Substitutions in a nanobody against an SCP2 domain-containing protein

Target, an SCP2 domain-containing protein from Chloroflexota: MSIPFATPEWVAAFKDAINASAAYREAAKTWEGDFWFIVEPEAGQPDRERKLMYLDLWHGECREAFLAQDESERNPEFRIWAPAKNWRRVINREIDPIKALMTNQLRLKGNFAKIMRSVRAAQELVLCAASVPTQFD

Starting nanobody, numbered sequentially rather than by an antibody scheme: QVKLQESGGGLVQPGESLTLSCAVSVRLSSDTVSGWYRQAPGKQREMVASIILGVGPHYLDSVKGRFTVSRDNTKNTVKLQMNSLKPEDTAIYYCNAYTVNFADSGEYWGQGTQVTVSS

The predicted pose of the binder on its target:
Amino acid sequence: MSIPFATPEWVAAFKDAINASAAYREAAKTWEGDFWFIVEPEAGQPDRERKLMYLDLWHGECREAFLAQDESERNPEFRIWAPAKNWRRVINREIDPIKALMTNQLRLKGNFAKIMRSVRAAQELVLCAASVPTQFD
Amino acid sequence: QVKLQESGGGLVQPGESLTLSCAVSVRLSSDTVSGWYRQAPGKQREMVASIILGVGPHYLDSVKGRFTVSRDNTKNTVKLQMNSLKPEDTAIYYCNAYTVNFADSGEYWGQGTQVTVSS
Repeated sequence: MSIPFATPEWVAAFKDAINASAAYREAAKTWEGDFWFIVEPEAGQPDRERKLMYLDLWHGECREAFLAQDESERNPEFRIWAPAKNWRRVINREIDPIKALMTNQLRLKGNFAKIMRSVRAAQELVLCAASVPTQFD
Repeated sequence: QVKLQESGGGLVQPGESLTLSCAVSVRLSSDTVSGWYRQAPGKQREMVASIILGVGPHYLDSVKGRFTVSRDNTKNTVKLQMNSLKPEDTAIYYCNAYTVNFADSGEYWGQGTQVTVSS
């Protein structure tokens, strides 16, 4: 049974997958930082609502995760945004998350050098997302 | 066996320049992120510069405009030009390469080369 991407149910399943992953816990054991993961509407549909996924990642765990209504609900250290098709490619493991950041397939506001201290954690986080049975439109 | 060998470190005065070079024993591909990290005593290792084929490089904010990373795929080398060096740049500098392909994920490090900028 697949879960529609970037819904409250999907974010909850992603949080559970992160907290169940021993590989993520080890790779991210020193990580401290929270994120907006933002799904933007496709270029031909600019009026569609974007999806704001908040994740608080701390020492190999996800302490909080939810789909927000607007950006004022949290002020995270990092903001990563892209159209749904780019997120699909990353989650389906068609492009590595670090390569996606370096080639602007995922856009970033935040300290890139800090993310580069945790390359393996970024890769393991994507594997957690990939483990969620996901419906992409 | 992949080998990364740094050279070019040393002791310099503030404001001087150094060029670090890294010889890589495996072909640098479009799936290879390579570059330079540094670690000062008592601090975490931090990315200084990273480069992947086909796009511009990324830099640590404090070195932007002073340091330039480049790669020479014919010589299979990665270089770091360090200009306007400051005492704060004193660290061991490591050459690094990552394979950014989930099917063949690999991380390789050189032994490091000391850069000391006198205070």

All structures and outcomes here are computed predictions, not experimental results.

1. True or false: relative to the parent sequence (the best design so far), N101T would favor binding. Prediction: False; binding would be about the same. Neither asparagine nor threonine at this CDR3 position holds a steady contact with the target, which may explain the indifference. Asn101 stays.

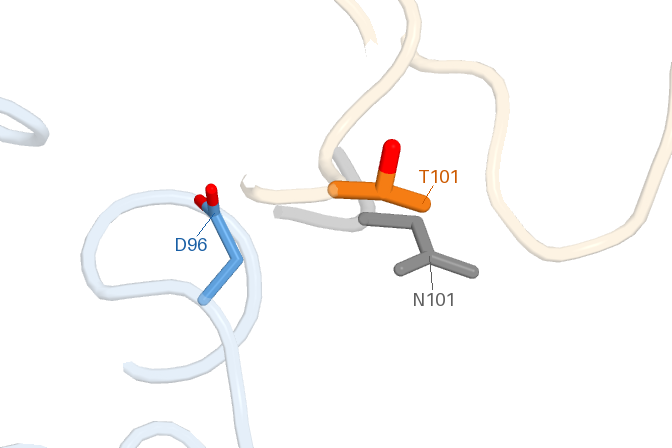
N101T near target Asp96, with the old side chain gray, the new one orange and target residues blue. The close-ups each come from a single predicted structure, whose polar contacts are dashed; some don't hold up in repeat predictions, and the text doesn't count them.

2. Is complex formation favored or disfavored by H58D? Prediction: Strongly disfavored. In CDR2, His58 rests against the target's Met102 and Phe112, whereas the aspartate variant cannot be placed reliably on the target. A short, charged side chain probably suits this nonpolar patch poorly.

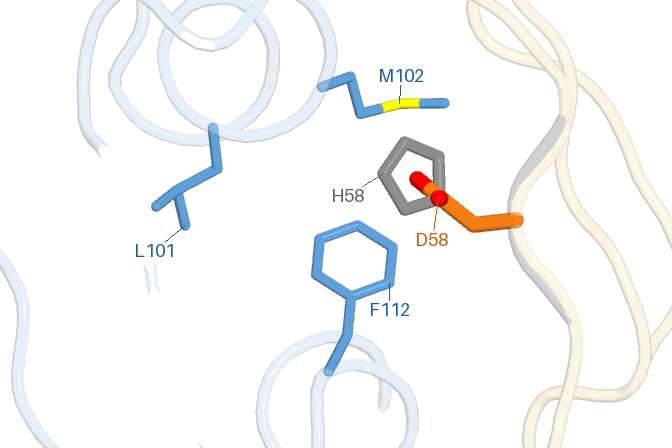
H58D laid onto the earlier pose, beside target Leu101, Met102 and Phe112.

3. Would ordering H58L give me a better binder? Prediction: No, a much worse one. Leucine might seem a natural partner for the target's Met102 and Phe112, yet this variant also lacks a dependable binding mode. Hydrophobicity alone apparently cannot replace histidine's flat, polar ring.

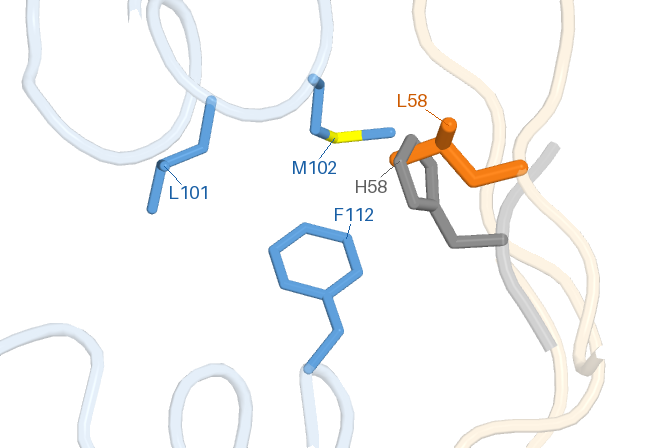
H58L beside target Leu101, Met102 and Phe112.

4. Rank V100N against the parent sequence: which binds more strongly? Prediction: The parent, by far. Val100 in CDR3 lies against the target's Asp96 and Lys99; with asparagine, the modelled arrangement becomes uncertain. Although those neighbors are charged, the position seems to need a nonpolar side chain against their carbon atoms.

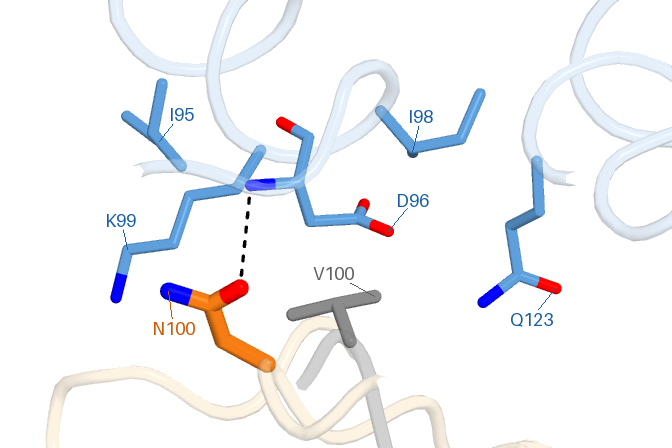
V100N with target Ile95, Asp96, Ile98, Lys99 and Gln123.

5. True or false: I52Y would favor binding over the parent sequence. Prediction: False; it would disfavor binding. Ile52 in CDR2 touches the target's Lys99 and Met102. Tyrosine keeps both, reaches Thr103 and hydrogen-bonds to Lys99. These gains do not explain the decline, though the ring may be too bulky.

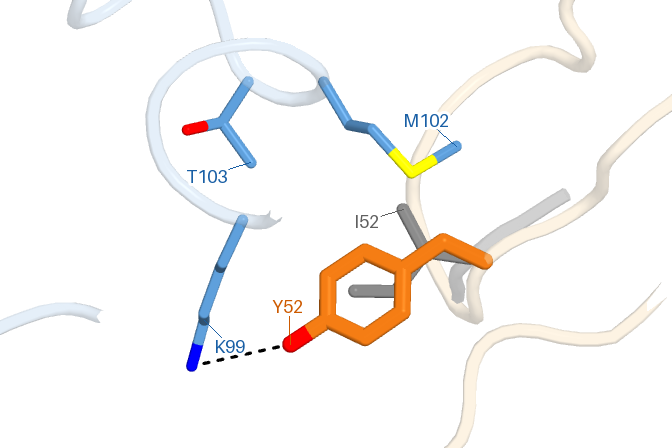
I52Y with target Lys99, Met102 and Thr103.

6. Is complex formation favored or disfavored by V100L? Prediction: Favored. Leucine preserves valine's contacts with the target's Asp96 and Lys99 and extends to Ile98. The extra carbon plausibly lets it fill a hydrophobic space that valine falls short of. V100L joins the parent sequence.

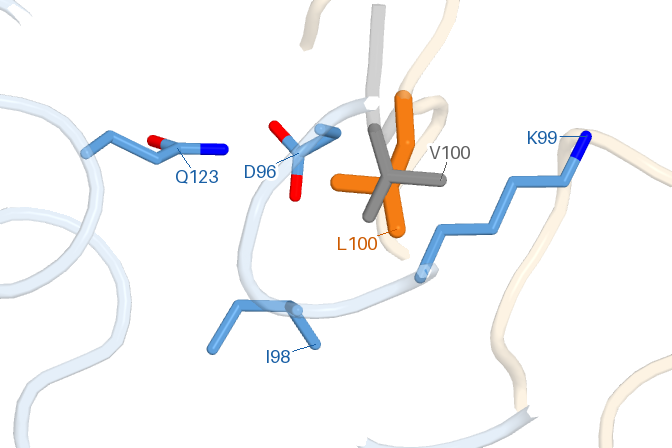
V100L with target Asp96, Ile98, Lys99 and Gln123.

7. Would ordering L100F give me a better binder than I now have? Prediction: No, a worse one. Phenylalanine still meets the target's Asp96 and Lys99 but loses Ile98. The binder's Tyr98 picks up that contact and hydrogen-bonds to Asp96, apparently without compensating. A rigid ring may fit less well than leucine's branched tip.

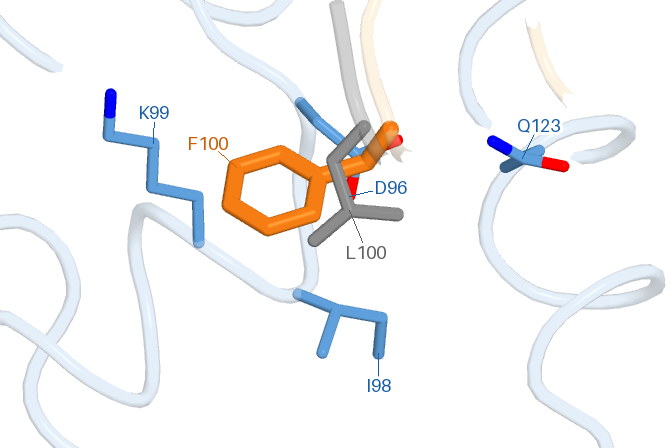
L100F with target Asp96, Ile98, Lys99 and Gln123.

8. Rank Y98H against the parent sequence: which binds more strongly? Prediction: The parent. Tyr98 in CDR3 covers the target's Met116 and Val119, while the smaller histidine reaches only Val119. In the framework, Tyr37 loses its packing and backbone hydrogen bond with target Met116, and Gln44 its bond to target Arg117. New contacts from the binder's Val33 and Phe102 seem insufficient to offset this.

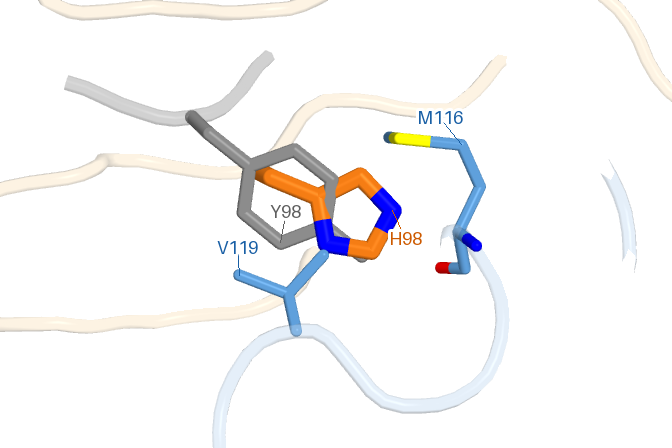
Y98H with target Met116 and Val119.

9. True or false: S105D would favor binding over the parent sequence. Prediction: False; it would strongly disfavor binding. Ser105 in CDR3 only grazes the target's Arg120, and aspartate forms a salt bridge with it. That contact leaves the decline unexplained; the cost of taking a charge out of water is one possibility.

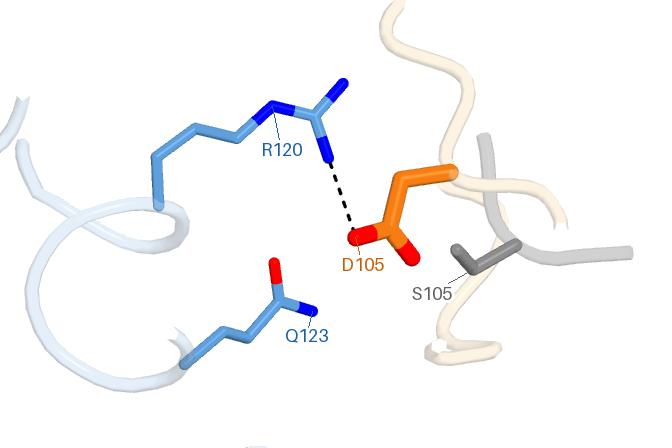
S105D with target Arg120 and Gln123.

10. Is complex formation favored or disfavored by I52F? Prediction: Disfavored. Phenylalanine retains the target's Lys99 and Met102 and adds Thr103, but the binder's Val55 loses its hold on that threonine. Since tyrosine also fares worse, aromatic bulk appears to suit this spot less than isoleucine does.

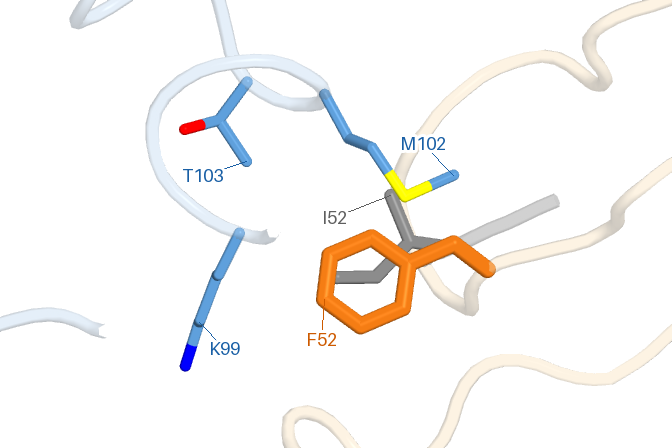
I52F with target Lys99, Met102 and Thr103.

11. Would ordering S50E give me a better binder? Prediction: No, a far worse one. Ser50 in CDR2 lightly brushes the target's Met102 and Met116, and with glutamate no trustworthy complex emerges. There is probably little room beside these methionines, and they offer nothing to balance a charge.

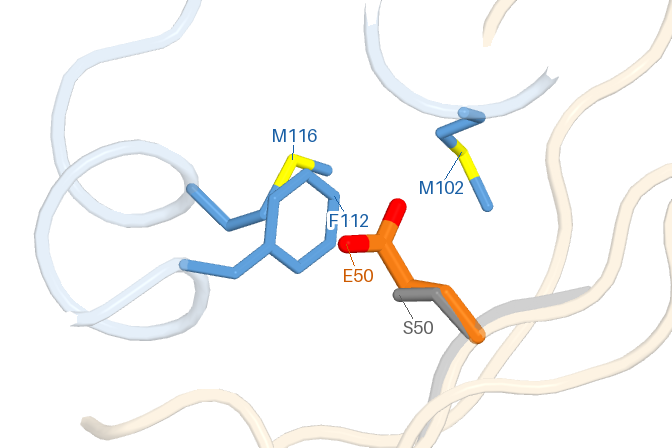
S50E laid onto the earlier pose, beside target Met102, Phe112 and Met116.

12. Rank Y98E against the parent sequence: which binds more strongly? Prediction: The parent. Like histidine, glutamate keeps the target's Val119 but gives up Met116, while the binder's Phe102 again gains target Gln123 and Val126. Both results suggest that tyrosine's broad ring is useful for spanning this nonpolar surface.

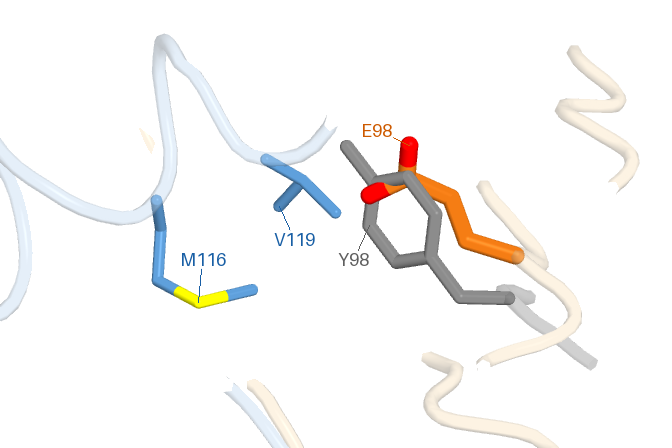
Y98E with target Met116 and Val119.

13. True or false: F102W would favor binding over the parent sequence. Prediction: True. Phe102 in CDR3 lies along the target loop from Arg93 to Asp96. Tryptophan keeps Arg93 and Asp96, and trades Glu94 and Ile95 for the helical residues Pro97, Gln123, Val126 and Leu127. Its larger ring system likely buries more hydrophobic surface by bridging loop and helices. F102W is carried forward.

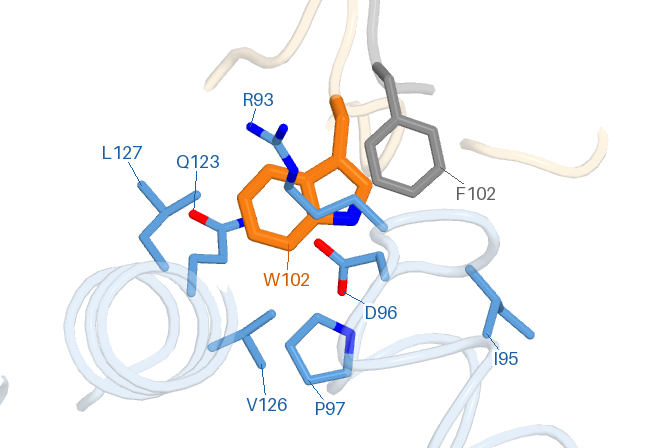
F102W with target Arg93, Ile95, Asp96, Pro97, Gln123, Val126 and Leu127.

14. Is complex formation favored or disfavored by V55I? Prediction: Disfavored. At this CDR2 position, valine and isoleucine both touch the target's Thr103. The added carbon finds no new partner, and the contacts do not show why it should hurt.

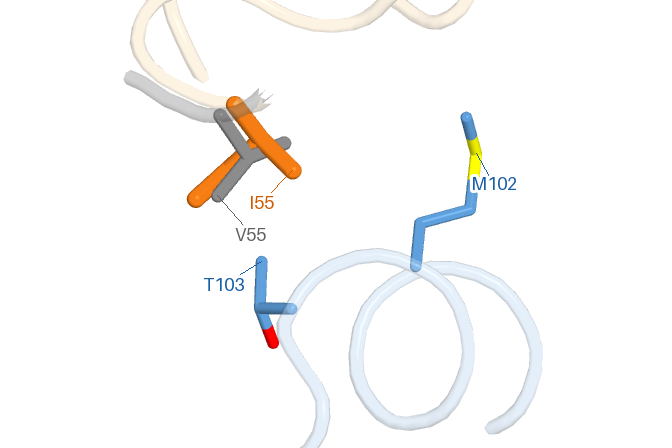
V55I with target Met102 and Thr103.

15. Would ordering H58I give me a better binder? Prediction: No, a much worse one. Isoleucine meets the target's Met102 and Phe112 just as histidine does, so the contacts alone give no explanation. Taken with aspartate and leucine, this suggests that histidine's ring shape or polar nitrogens matter.

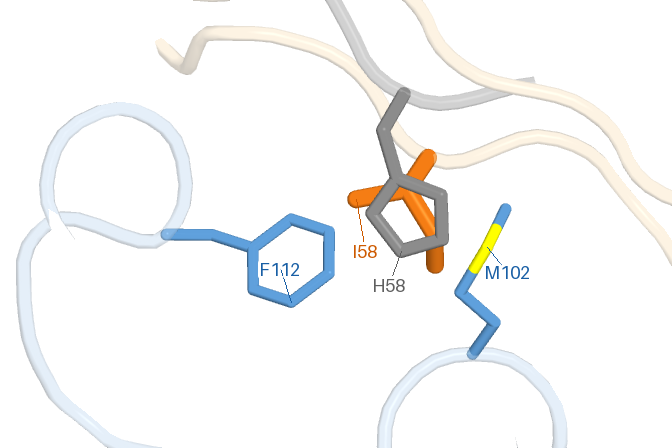
H58I with target Met102 and Phe112.

16. Rank L100M against the parent sequence: which binds more strongly? Prediction: The parent, by a wide margin. Methionine keeps the target's Asp96 and Lys99 but misses Ile98. The binder's Tyr98 gains hydrogen bonds to Asp96 and Gln123, while its Ile52 and Val55 lose target Lys99 and Thr103, respectively. Of the residues tried here only leucine reaches Ile98, so shape seems to count alongside hydrophobicity.

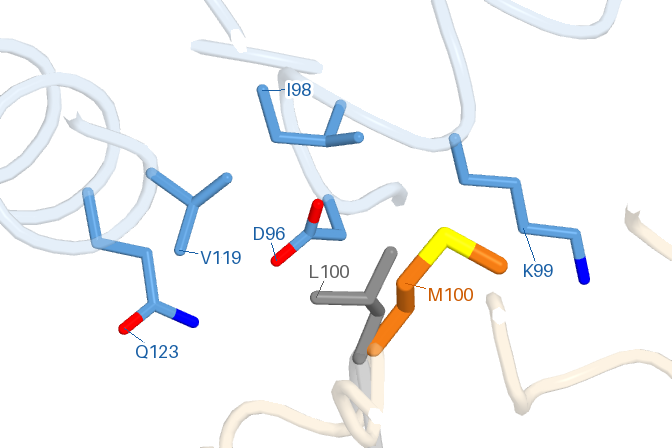
L100M with target Asp96, Ile98, Lys99, Val119 and Gln123.

17. True or false: W102A would favor binding over the parent sequence. Prediction: False; it would greatly disfavor binding. Alanine sustains none of tryptophan's contacts with the target's loop and helices, and the binder's Leu100 also slips off target Ile98. The large ring appears to anchor this part of CDR3.

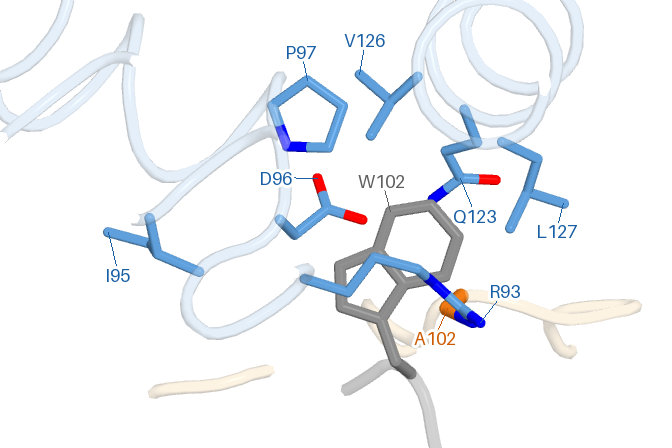
W102A with target Arg93, Ile95, Asp96, Pro97, Gln123, Val126 and Leu127.

18. Is complex formation favored or disfavored by S105N? Prediction: Favored. Ser105 has no lasting target contact in the current parent, whereas asparagine hydrogen-bonds to the target's Gln123. The binder's Val33 gains target Met116, although Tyr37 and Gln44 lose their hydrogen bonds and Val55 leaves target Thr103. Given the aspartate result, a neutral amide that can donate as well as accept hydrogen bonds may be what suits this spot. S105N is kept.

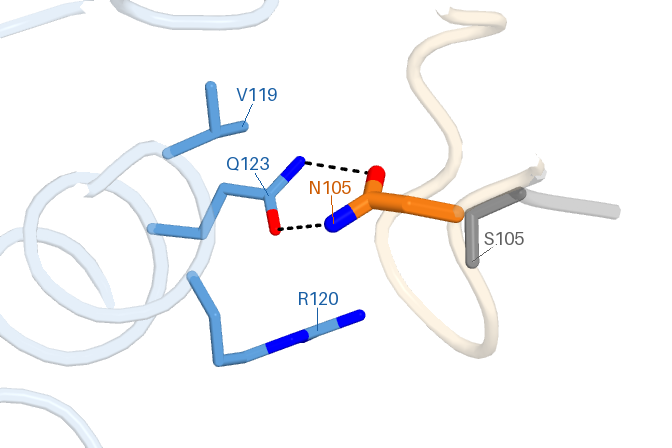
S105N with target Val119, Arg120 and Gln123, the old binder laid onto the new pose.

The best design combines V100L, F102W and S105N. It is predicted to bind far better than the starting nanobody, with a confidently modelled interface.

Final sequence: QVKLQESGGGLVQPGESLTLSCAVSVRLSSDTVSGWYRQAPGKQREMVASIILGVGPHYLDSVKGRFTVSRDNTKNTVKLQMNSLKPEDTAIYYCNAYTLNWADNGEYWGQGTQVTVSS

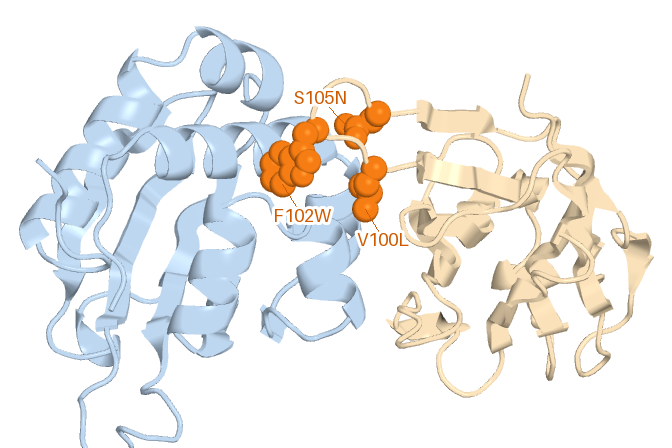
The final complex, with the target pale blue, the binder pale orange and the substituted side chains as orange spheres.

What does this target want from a binder? The predictions favor close-fitting cover of its largely nonpolar helical surface. In CDR3, that means tryptophan at 102 reaching from the target's Arg93 to Leu127, leucine at 100 against Ile98, and tyrosine at 98 across Met116 and Val119. In CDR2, they favor histidine at 58 against the target's Met102 and Phe112, isoleucine at 52, valine at 55 and small serine at 50. The binder's Val33 and Met47, never varied, complete the cover around target Met116.

Polar links accompany this packing: binder Asn105 bonds to target Gln123, binder Asp31 forms a salt bridge with target Lys99, and backbone hydrogen bonds join binder Ser30 to Lys99 and binder Asn101 and Trp102 to target Arg120.

The predictions argue against acidic residues at binder positions 50, 58, 98 and 105, aromatic rings at 52 and 100, asparagine or methionine at 100, aliphatic replacements for His58, and smaller side chains at 98 or 102. An added salt bridge or hydrogen bond does not by itself ensure better predicted binding.